User: The target is the ferredoxin-type protein NapF from Escherichia coli O157:H7: MKIDASRRGILTGRWRKASNGIRPPWSGDESHFLTHCTRCDACINACENNILQRGAGGYPSVNFKNNECSFCYACAQACPESLFSPRHTRAWDLQFTIGDACLAYQSVECRRCQDSCEPMAIIFRPTLSGIYQPQLNSQLCNGCGACAASCPVSAITAEYLHAH

The starting design is a 64-residue minibinder: DKKRELSLLLREIRREDRRALRELREYRRRLRETGDREAYRAKNREVNAVIQRGKAEFLRVAAQ

Computed backbone of the complex, before any changes:
């Protein structure tokens, strides 16, 4: 019997992070949440914007394709295990990436992501060709996902800003 | 020229959507503070409806 290095990634928890997606807002430490979550779907059913779904392993996962997080705290309040951090704390540290499908990279000015971004984390900067292209400042981002929900070509993806 | 004409048309659609969303999101925020969950949920649906209609219209126009 042999265990190669790629299978050892499962034992270190790195594989779990890659396979499990993004937890609901205020979930805190990933390892602690996954260890104690009973997968009861209470937070999923409580999400008023319907952005939570059952993901890999039956754990709650965020999908920003069709809607944003409004920071209502309903998911945290619904958890019978009280796994969520207090409402006044930071909800997430997410990084959104604007990928190659973006219409701006196809020379079509869109800017829906900029318009959706309440913290003004997205700006468009001119290039040498005169085409404006988006830049996202993760330091200003609150993690709401409105940019992803507004993108007509689904060019925007989310991941944790820091390794979990 | 065609790309410039397209950009101007999309800019007008964008302007209308931006205005509507800003107003609806502000209203939703105030409703959250009142604790009226039914009114809040109704406003949430309005916000999402504007997002989805604008996204579909934008995509349809951009695909021409």
């Amino acid at each position: 019997m042999k265990i190669d290095a790629s299978r050892r990634g499962i034992l270190t928890g790195r594989w779990r992070k890659a396979s499990n997606g993004i937890r609901p807002p205020w979930s805190g430490d990933e390892s602690h949440f996954l260890t104690h979550c009973t997968r009861c779907d209470a937070c999923i059913n409580a999400c008023e914007n319907n952005i939570l779904q059952r993901g890999a392993g039956g754990y709650p996962s965020v999908n920003f394709k069709n809607n944003e997080c409004s920071f209502c705290y309903a998911c945290a309040q619904a958890c019978p295990e009280s796994l969520f951090s207090p409402r006044h704390t930071r909800a997430w540290d997410l990084q959104f990436t604007i990928g190659d499908a973006c219409l701006a990279y196809q020379s079509v000015e869109c800017r829906r992501c900029q318009d959706s971004c309440e913290p003004m984390a997205i700006i468009f900067r001119p290039t040498l060709s005169g085409i404006y292209q988006p830049q996202l400042n993760s330091q200003l981002c609150n993690g709401c996902g409105a940019c992803a929900a507004s993108c007509p070509v689904s060019a925007i993806t989310a991941e944790y800003l820091h390794a979990h | 020229d065609k790309k410039r004409e397209l950009s101007l048309l999309l800019r007008e659609i964008r302007r209308e959507d931006r205005r509507a969303l800003r107003e609806l999101r502000e209203y939703r925020r105030r409703l959250r503070e009142t604790g009226d969950r039914e009114a809040y949920r109704a406003k949430n649906r309005e916000v999402n409806a504007v997002i989805q209609r604008g996204k579909a219209e934008f995509l349809r126009v951009a695909a021409q």

Where do they meet?

Model: Two binder helices lie across a site made largely of loops. Arginines on helix 1 pair with the target's E68, E109, D115 and E118. Helix 2 reaches a polar patch around target E48, N49 and N66, then a nonpolar one at L103 and P152. Every structure here is predicted, and every binding outcome is inferred from those structures rather than measured. Each round mutates the template, meaning the best design so far.

User: What does R41M do?

Model: Predicted binding is about the same. On helix 2, the arginine only grazes target E48, whereas methionine rests against it. Elsewhere, binder R18 and R25 gain salt bridges while Y40 and N48 lose hydrogen bonds. The mutation is not kept.

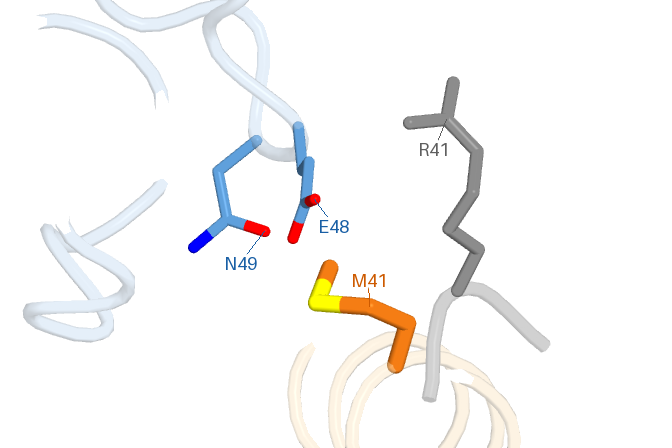
R41M beside target E48 and N49, with the old side chain gray, the new one orange and target residues blue. In every panel, a dashed line is a polar contact in that particular model; the text follows the consensus of the predictions, so the two can differ.

User: And R25K, on helix 1?

Model: Computed binding holds level. The shorter lysine keeps the positive charge but trades a salt bridge with target E68 for hydrogen bonds to the backbone of D115 and S116, apparently an even exchange. The template stays.

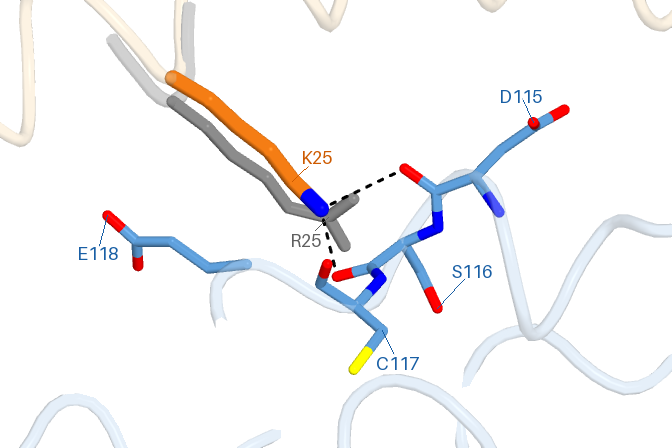
R25K near target D115, S116 and E118, with the old binder laid onto the new pose.

User: What about R37N?

Model: Predicted affinity falls, so R37 stays. This helix 2 residue gives up its salt bridge with target E48, and the neutral asparagine hydrogen-bonds to R87 instead. Binder R25 and R29 also lose salt bridges, so the cost may be spread across the interface.

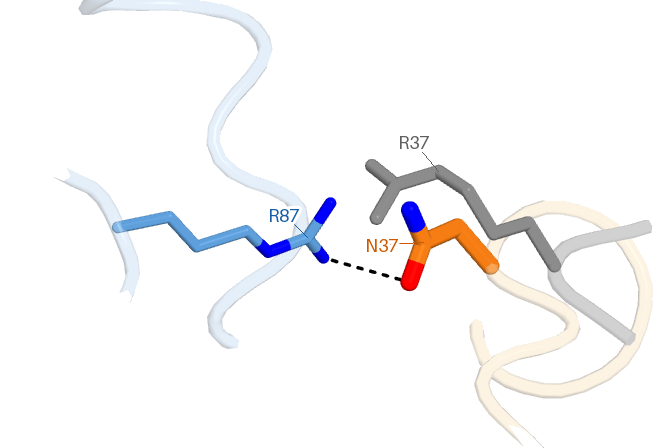
R37N near target R87, with the old binder laid onto the new pose.

User: How do R18H and R37P fare together?

Model: The modelled interface is about as good as before, and neither is kept. On helix 1, histidine lies against target D115 as arginine did. Proline loses the E48 salt bridge and finds no lasting partner, suggesting that this bridge is not always needed.

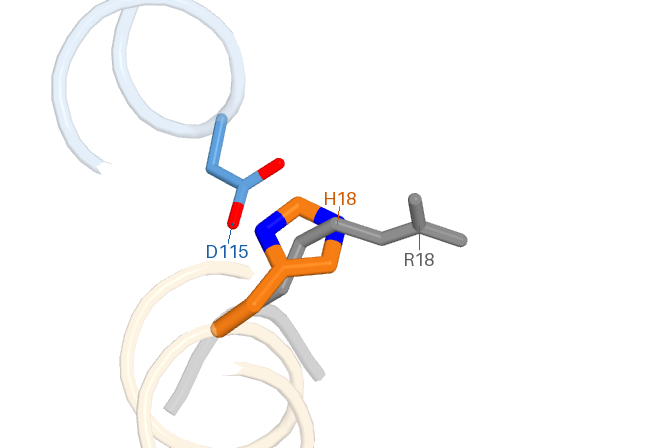
R18H beside target D115.

User: And N48S with L59V?

Model: Predicted affinity hardly moves, leaving the template unchanged. Both sit on helix 2. The shorter serine keeps a hydrogen bond to target N67 but loses the one to the N66 backbone. Leucine and valine at binder position 59 both merely brush target P152.

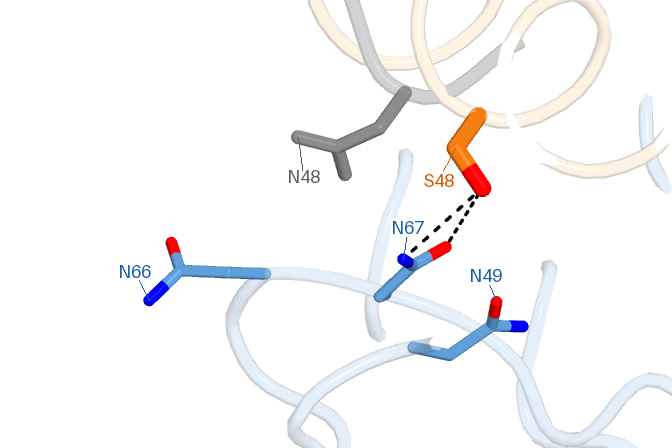
N48S among target N49, N66 and N67.

User: What happens with K3R?

Model: There is no clear change in computed binding. Near the start of helix 1, lysine leans on target S107, while arginine hydrogen-bonds to the Q106 backbone. Either positive side chain seems acceptable, and K3 remains.

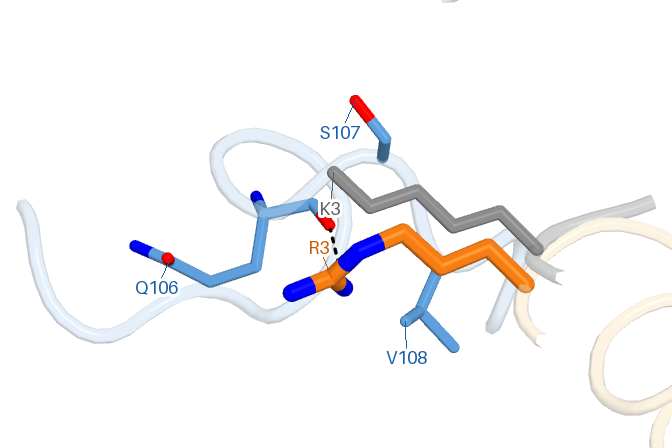
K3R near target Q106, S107 and V108.

User: And R32Y?

Model: Predicted binding is much stronger, and this becomes the template. The helix 1 arginine sits close to target R87, positive against positive. Tyrosine instead lies against R87 and hydrogen-bonds to it. Replacing repulsion with favorable contact plausibly helps in this setting, though binder L10 and R18 also gain contacts.

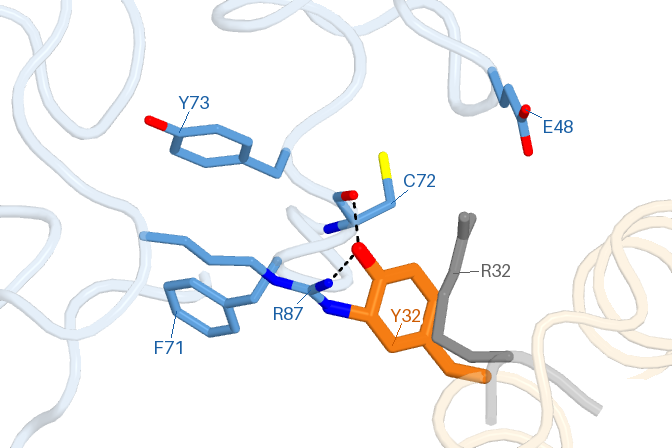
R32Y among target E48, C72 and R87.

User: What does N44H do?

Model: It leaves predicted affinity about level. In the middle of helix 2, a hydrogen bond to target N49 gives way to one with N67, plus contact with E68. This polar patch appears to offer alternative partners. N44 stays.

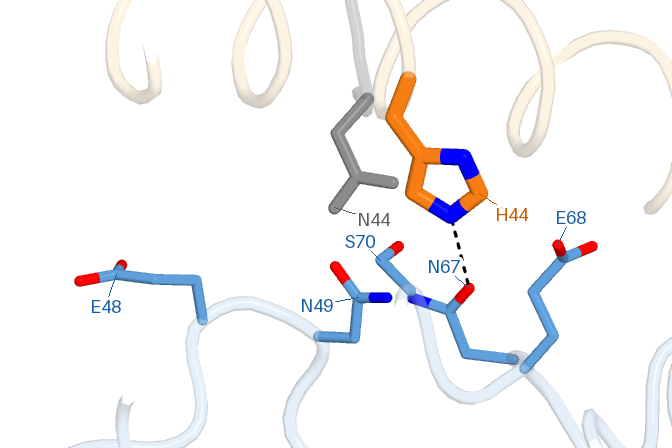
N44H near target N49, N67 and E68.

User: What about R41M on this template?

Model: Computed binding is again essentially unchanged, and the mutation is set aside. Arginine rests on target E48 here, and methionine on S70. Binder Y32 loses its hydrogen bond to target R87 without an evident net cost.

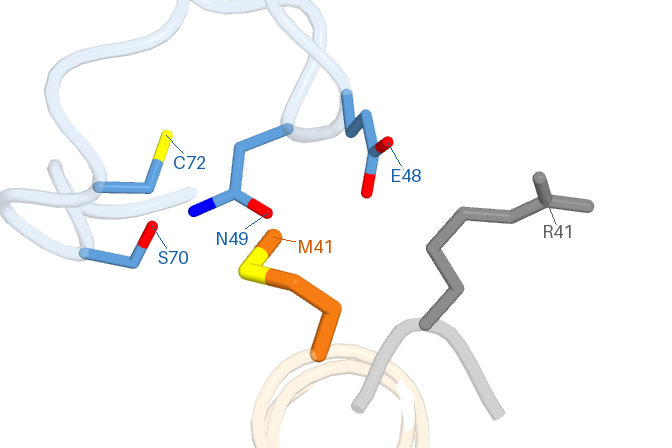
R41M beside target E48, S70 and C72.

User: And K55V?

Model: The modelled interface improves, and V55 joins the template. On helix 2, lysine hydrogen-bonds to the backbone of target K65 and A149 while lying over C151 and P152. Valine gives up those bonds and nestles against S150 and P152. A compact nonpolar group may suit this spot because it avoids the cost of partly burying a charge.

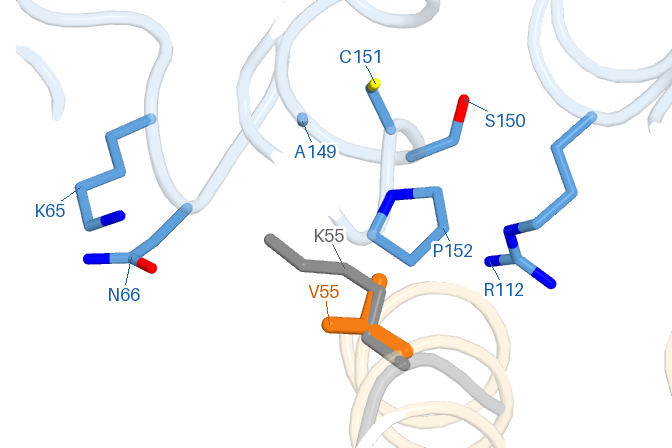
K55V among target K65, A149, S150 and P152.

User: How does L10R fare?

Model: Computed binding goes down, so L10 stays. This helix 1 leucine sits against target C110, whereas arginine finds no stable partner. Binder K3 and S7 lose contacts too, suggesting that the leucine helps seat this end of the helix.

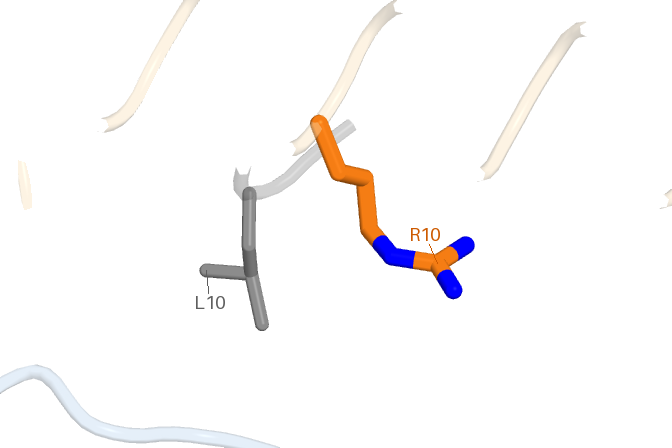
L10R with the old binder laid onto the new pose and no target residue close enough to draw.

User: And R37Y?

Model: Predicted binding is weaker, and the mutation is dropped. Tyrosine loses the salt bridge to target E48 and makes no consistent contact of its own. Proline, alongside R18H, loses that bridge without a penalty, so the contacts explain this only partly.

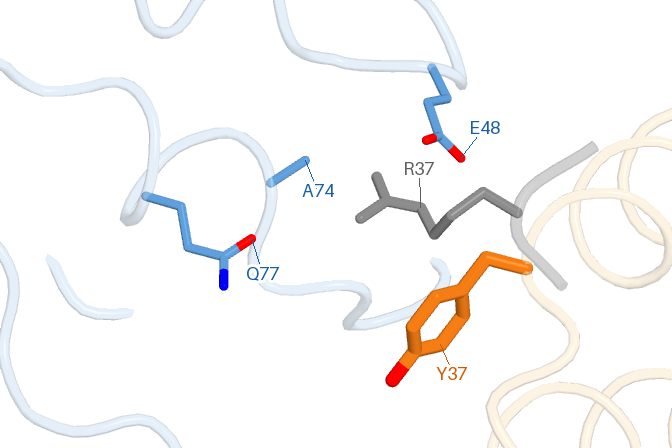
R37Y near target E48, A74 and Q77.

User: What about Q52L with V55K?

Model: Predicted affinity falls sharply, and neither is kept. On helix 2, leucine still touches target N66 but cannot make glutamine's hydrogen bond to its backbone. Lysine recovers its earlier backbone bonds to target K65 and A149. Undoing the valine probably accounts for part of the drop, and the lost glutamine bond may add to it.

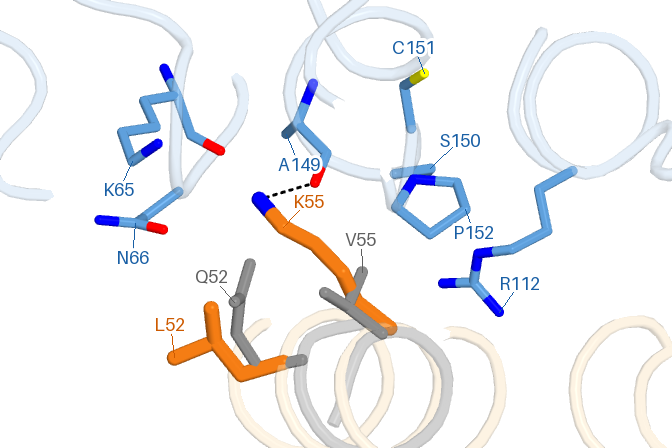
Q52L and V55K among target K65, N66, A149 and P152.

User: What does S7E do?

Model: Computed binding stays about where it is. Like serine, glutamate at this helix 1 position touches target E109 and hydrogen-bonds to its backbone. It also brings two negative charges together, which seems tolerated. The template keeps S7.

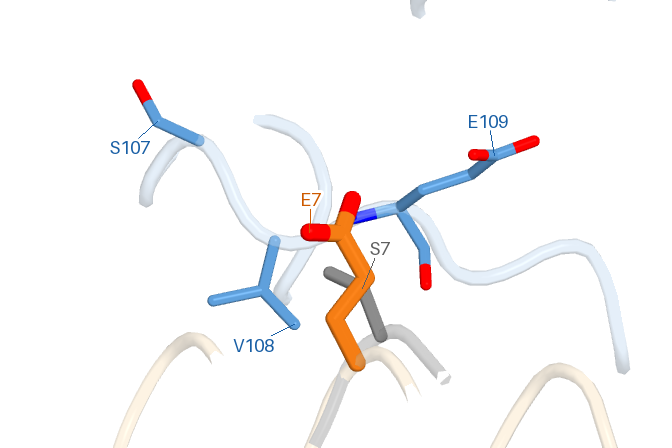
S7E beside target S107, V108 and E109.

User: And S7H with R14K?

Model: The modelled interface deteriorates greatly, so both are discarded. Histidine stays against target E109 but loses the backbone hydrogen bond. Further along helix 1, lysine keeps the salt bridge to target D115 but lacks arginine's packing against R111 and D115. Between them, binder R11 loses its bridge to target E109. Either mutation, or both, could be responsible.

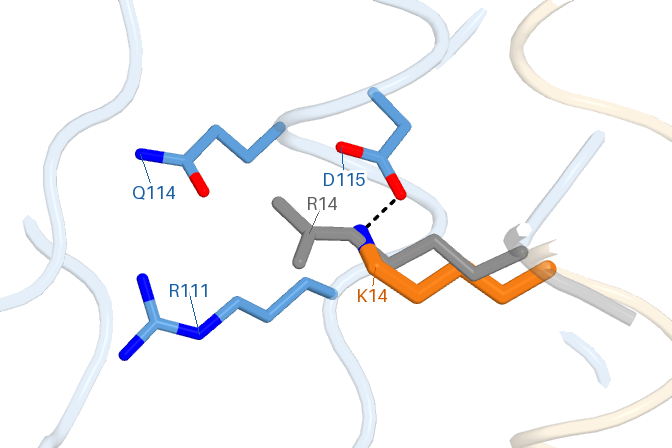
R14K near target R111, Q114 and D115.

User: How about Y32W?

Model: Predicted binding is far weaker, and Y32 stays. Both rings hydrogen-bond to the backbone of target C72, but tryptophan leaves R87 and lies against E48, C72 and A74. Binder R37 and N44 lose their links to target E48 and N49, so the bulkier ring may be disturbing nearby polar contacts.

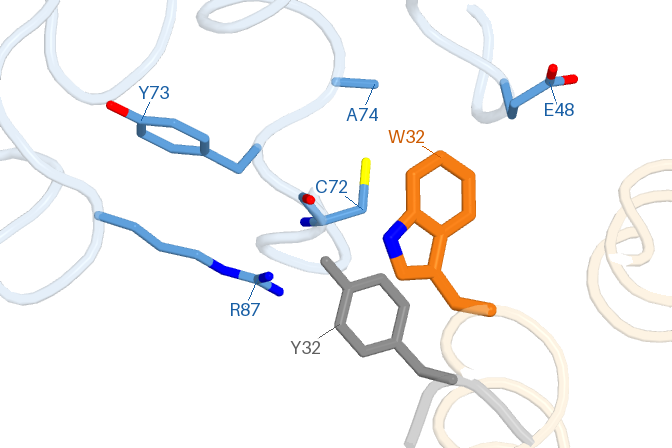
Y32W among target E48, C72, A74 and R87.

User: And N44R with V55K?

Model: Predicted affinity is roughly unchanged, and the template stands. The new arginine forms a salt bridge with target E68 and hydrogen bonds to the C69 and S70 backbone, while lysine resumes its old contacts. Arginine may offset the loss of valine, but the binder also shifts on the target, which makes that reading uncertain.

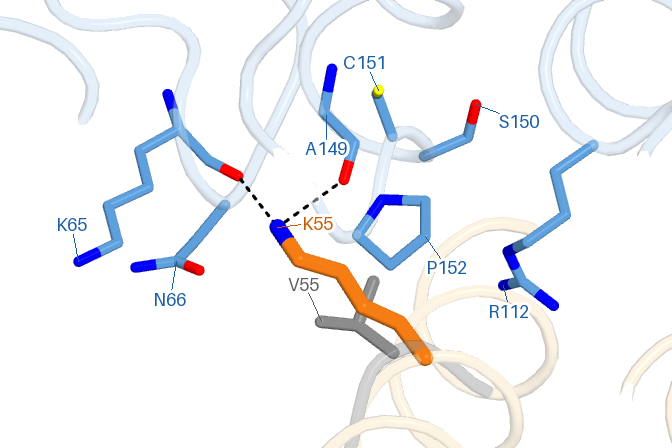
V55K among target K65, A149, C151 and P152.

User: What do Y32R and R41M do together?

Model: Computed binding goes up, and both enter the template. The restored arginine gives up tyrosine's contacts with target C72 and R87 and only skims E118, no longer crowding R87. Methionine trades a salt bridge with target E48 for packing across E48 and S70. Elsewhere, binder D17 gains a bridge to target R112, and binder L21 meets target D115. R41M alone is neutral on earlier templates, so neither mutation can take the credit, and the local contacts do not fully explain the gain.

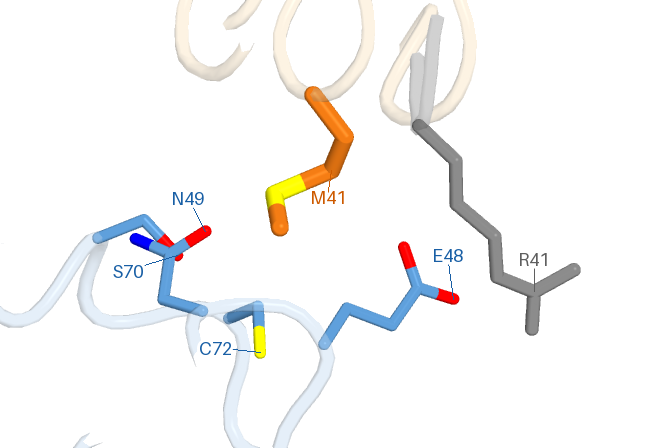
R41M beside target E48, N49 and S70.

User: Which design is best overall?

Model: It is the template from that round: DKKRELSLLLREIRREDRRALRELREYRRRLRETGDREAYMAKNREVNAVIQRGVAEFLRVAAQ

Its predicted binding is much stronger than that of the starting design, and its interface is modelled with confidence. Because position 32 returns to arginine, it differs from the start only by R41M and K55V.

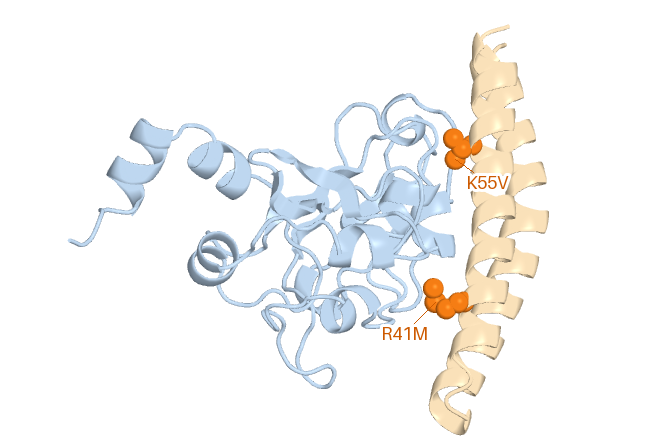
The final complex, with the target pale blue, the binder pale orange, and the changed side chains M41 and V55 as orange spheres.

User: What does this target want from a binder?

Model: The predictions favor a helix 1 that complements the target's charges. Arginines at 11, 14, 18 and 28 meet target E109, D115, E68 and E118, while binder D17 answers target R112. Leucines at 10 and 21 supply packing, and position 7 can hydrogen-bond to the target backbone as serine or glutamate.

On helix 2, they favor polar side chains at 44, 48 and 52 facing target N49 and N66 to E68, with some latitude at 44 and 48. Beyond these, a compact valine at 55 and an aromatic F58 cover target P152. Methionine at 41 fits against target E48 and S70, though it accompanies a gain only in combination. Position 32 depends on context: tyrosine is strongly favored in the starting design, but arginine serves alongside M41 and V55.

The models disfavor arginine at 10, tryptophan at 32, and asparagine or tyrosine at 37. They also argue against pairing S7H with R14K, or Q52L with V55K.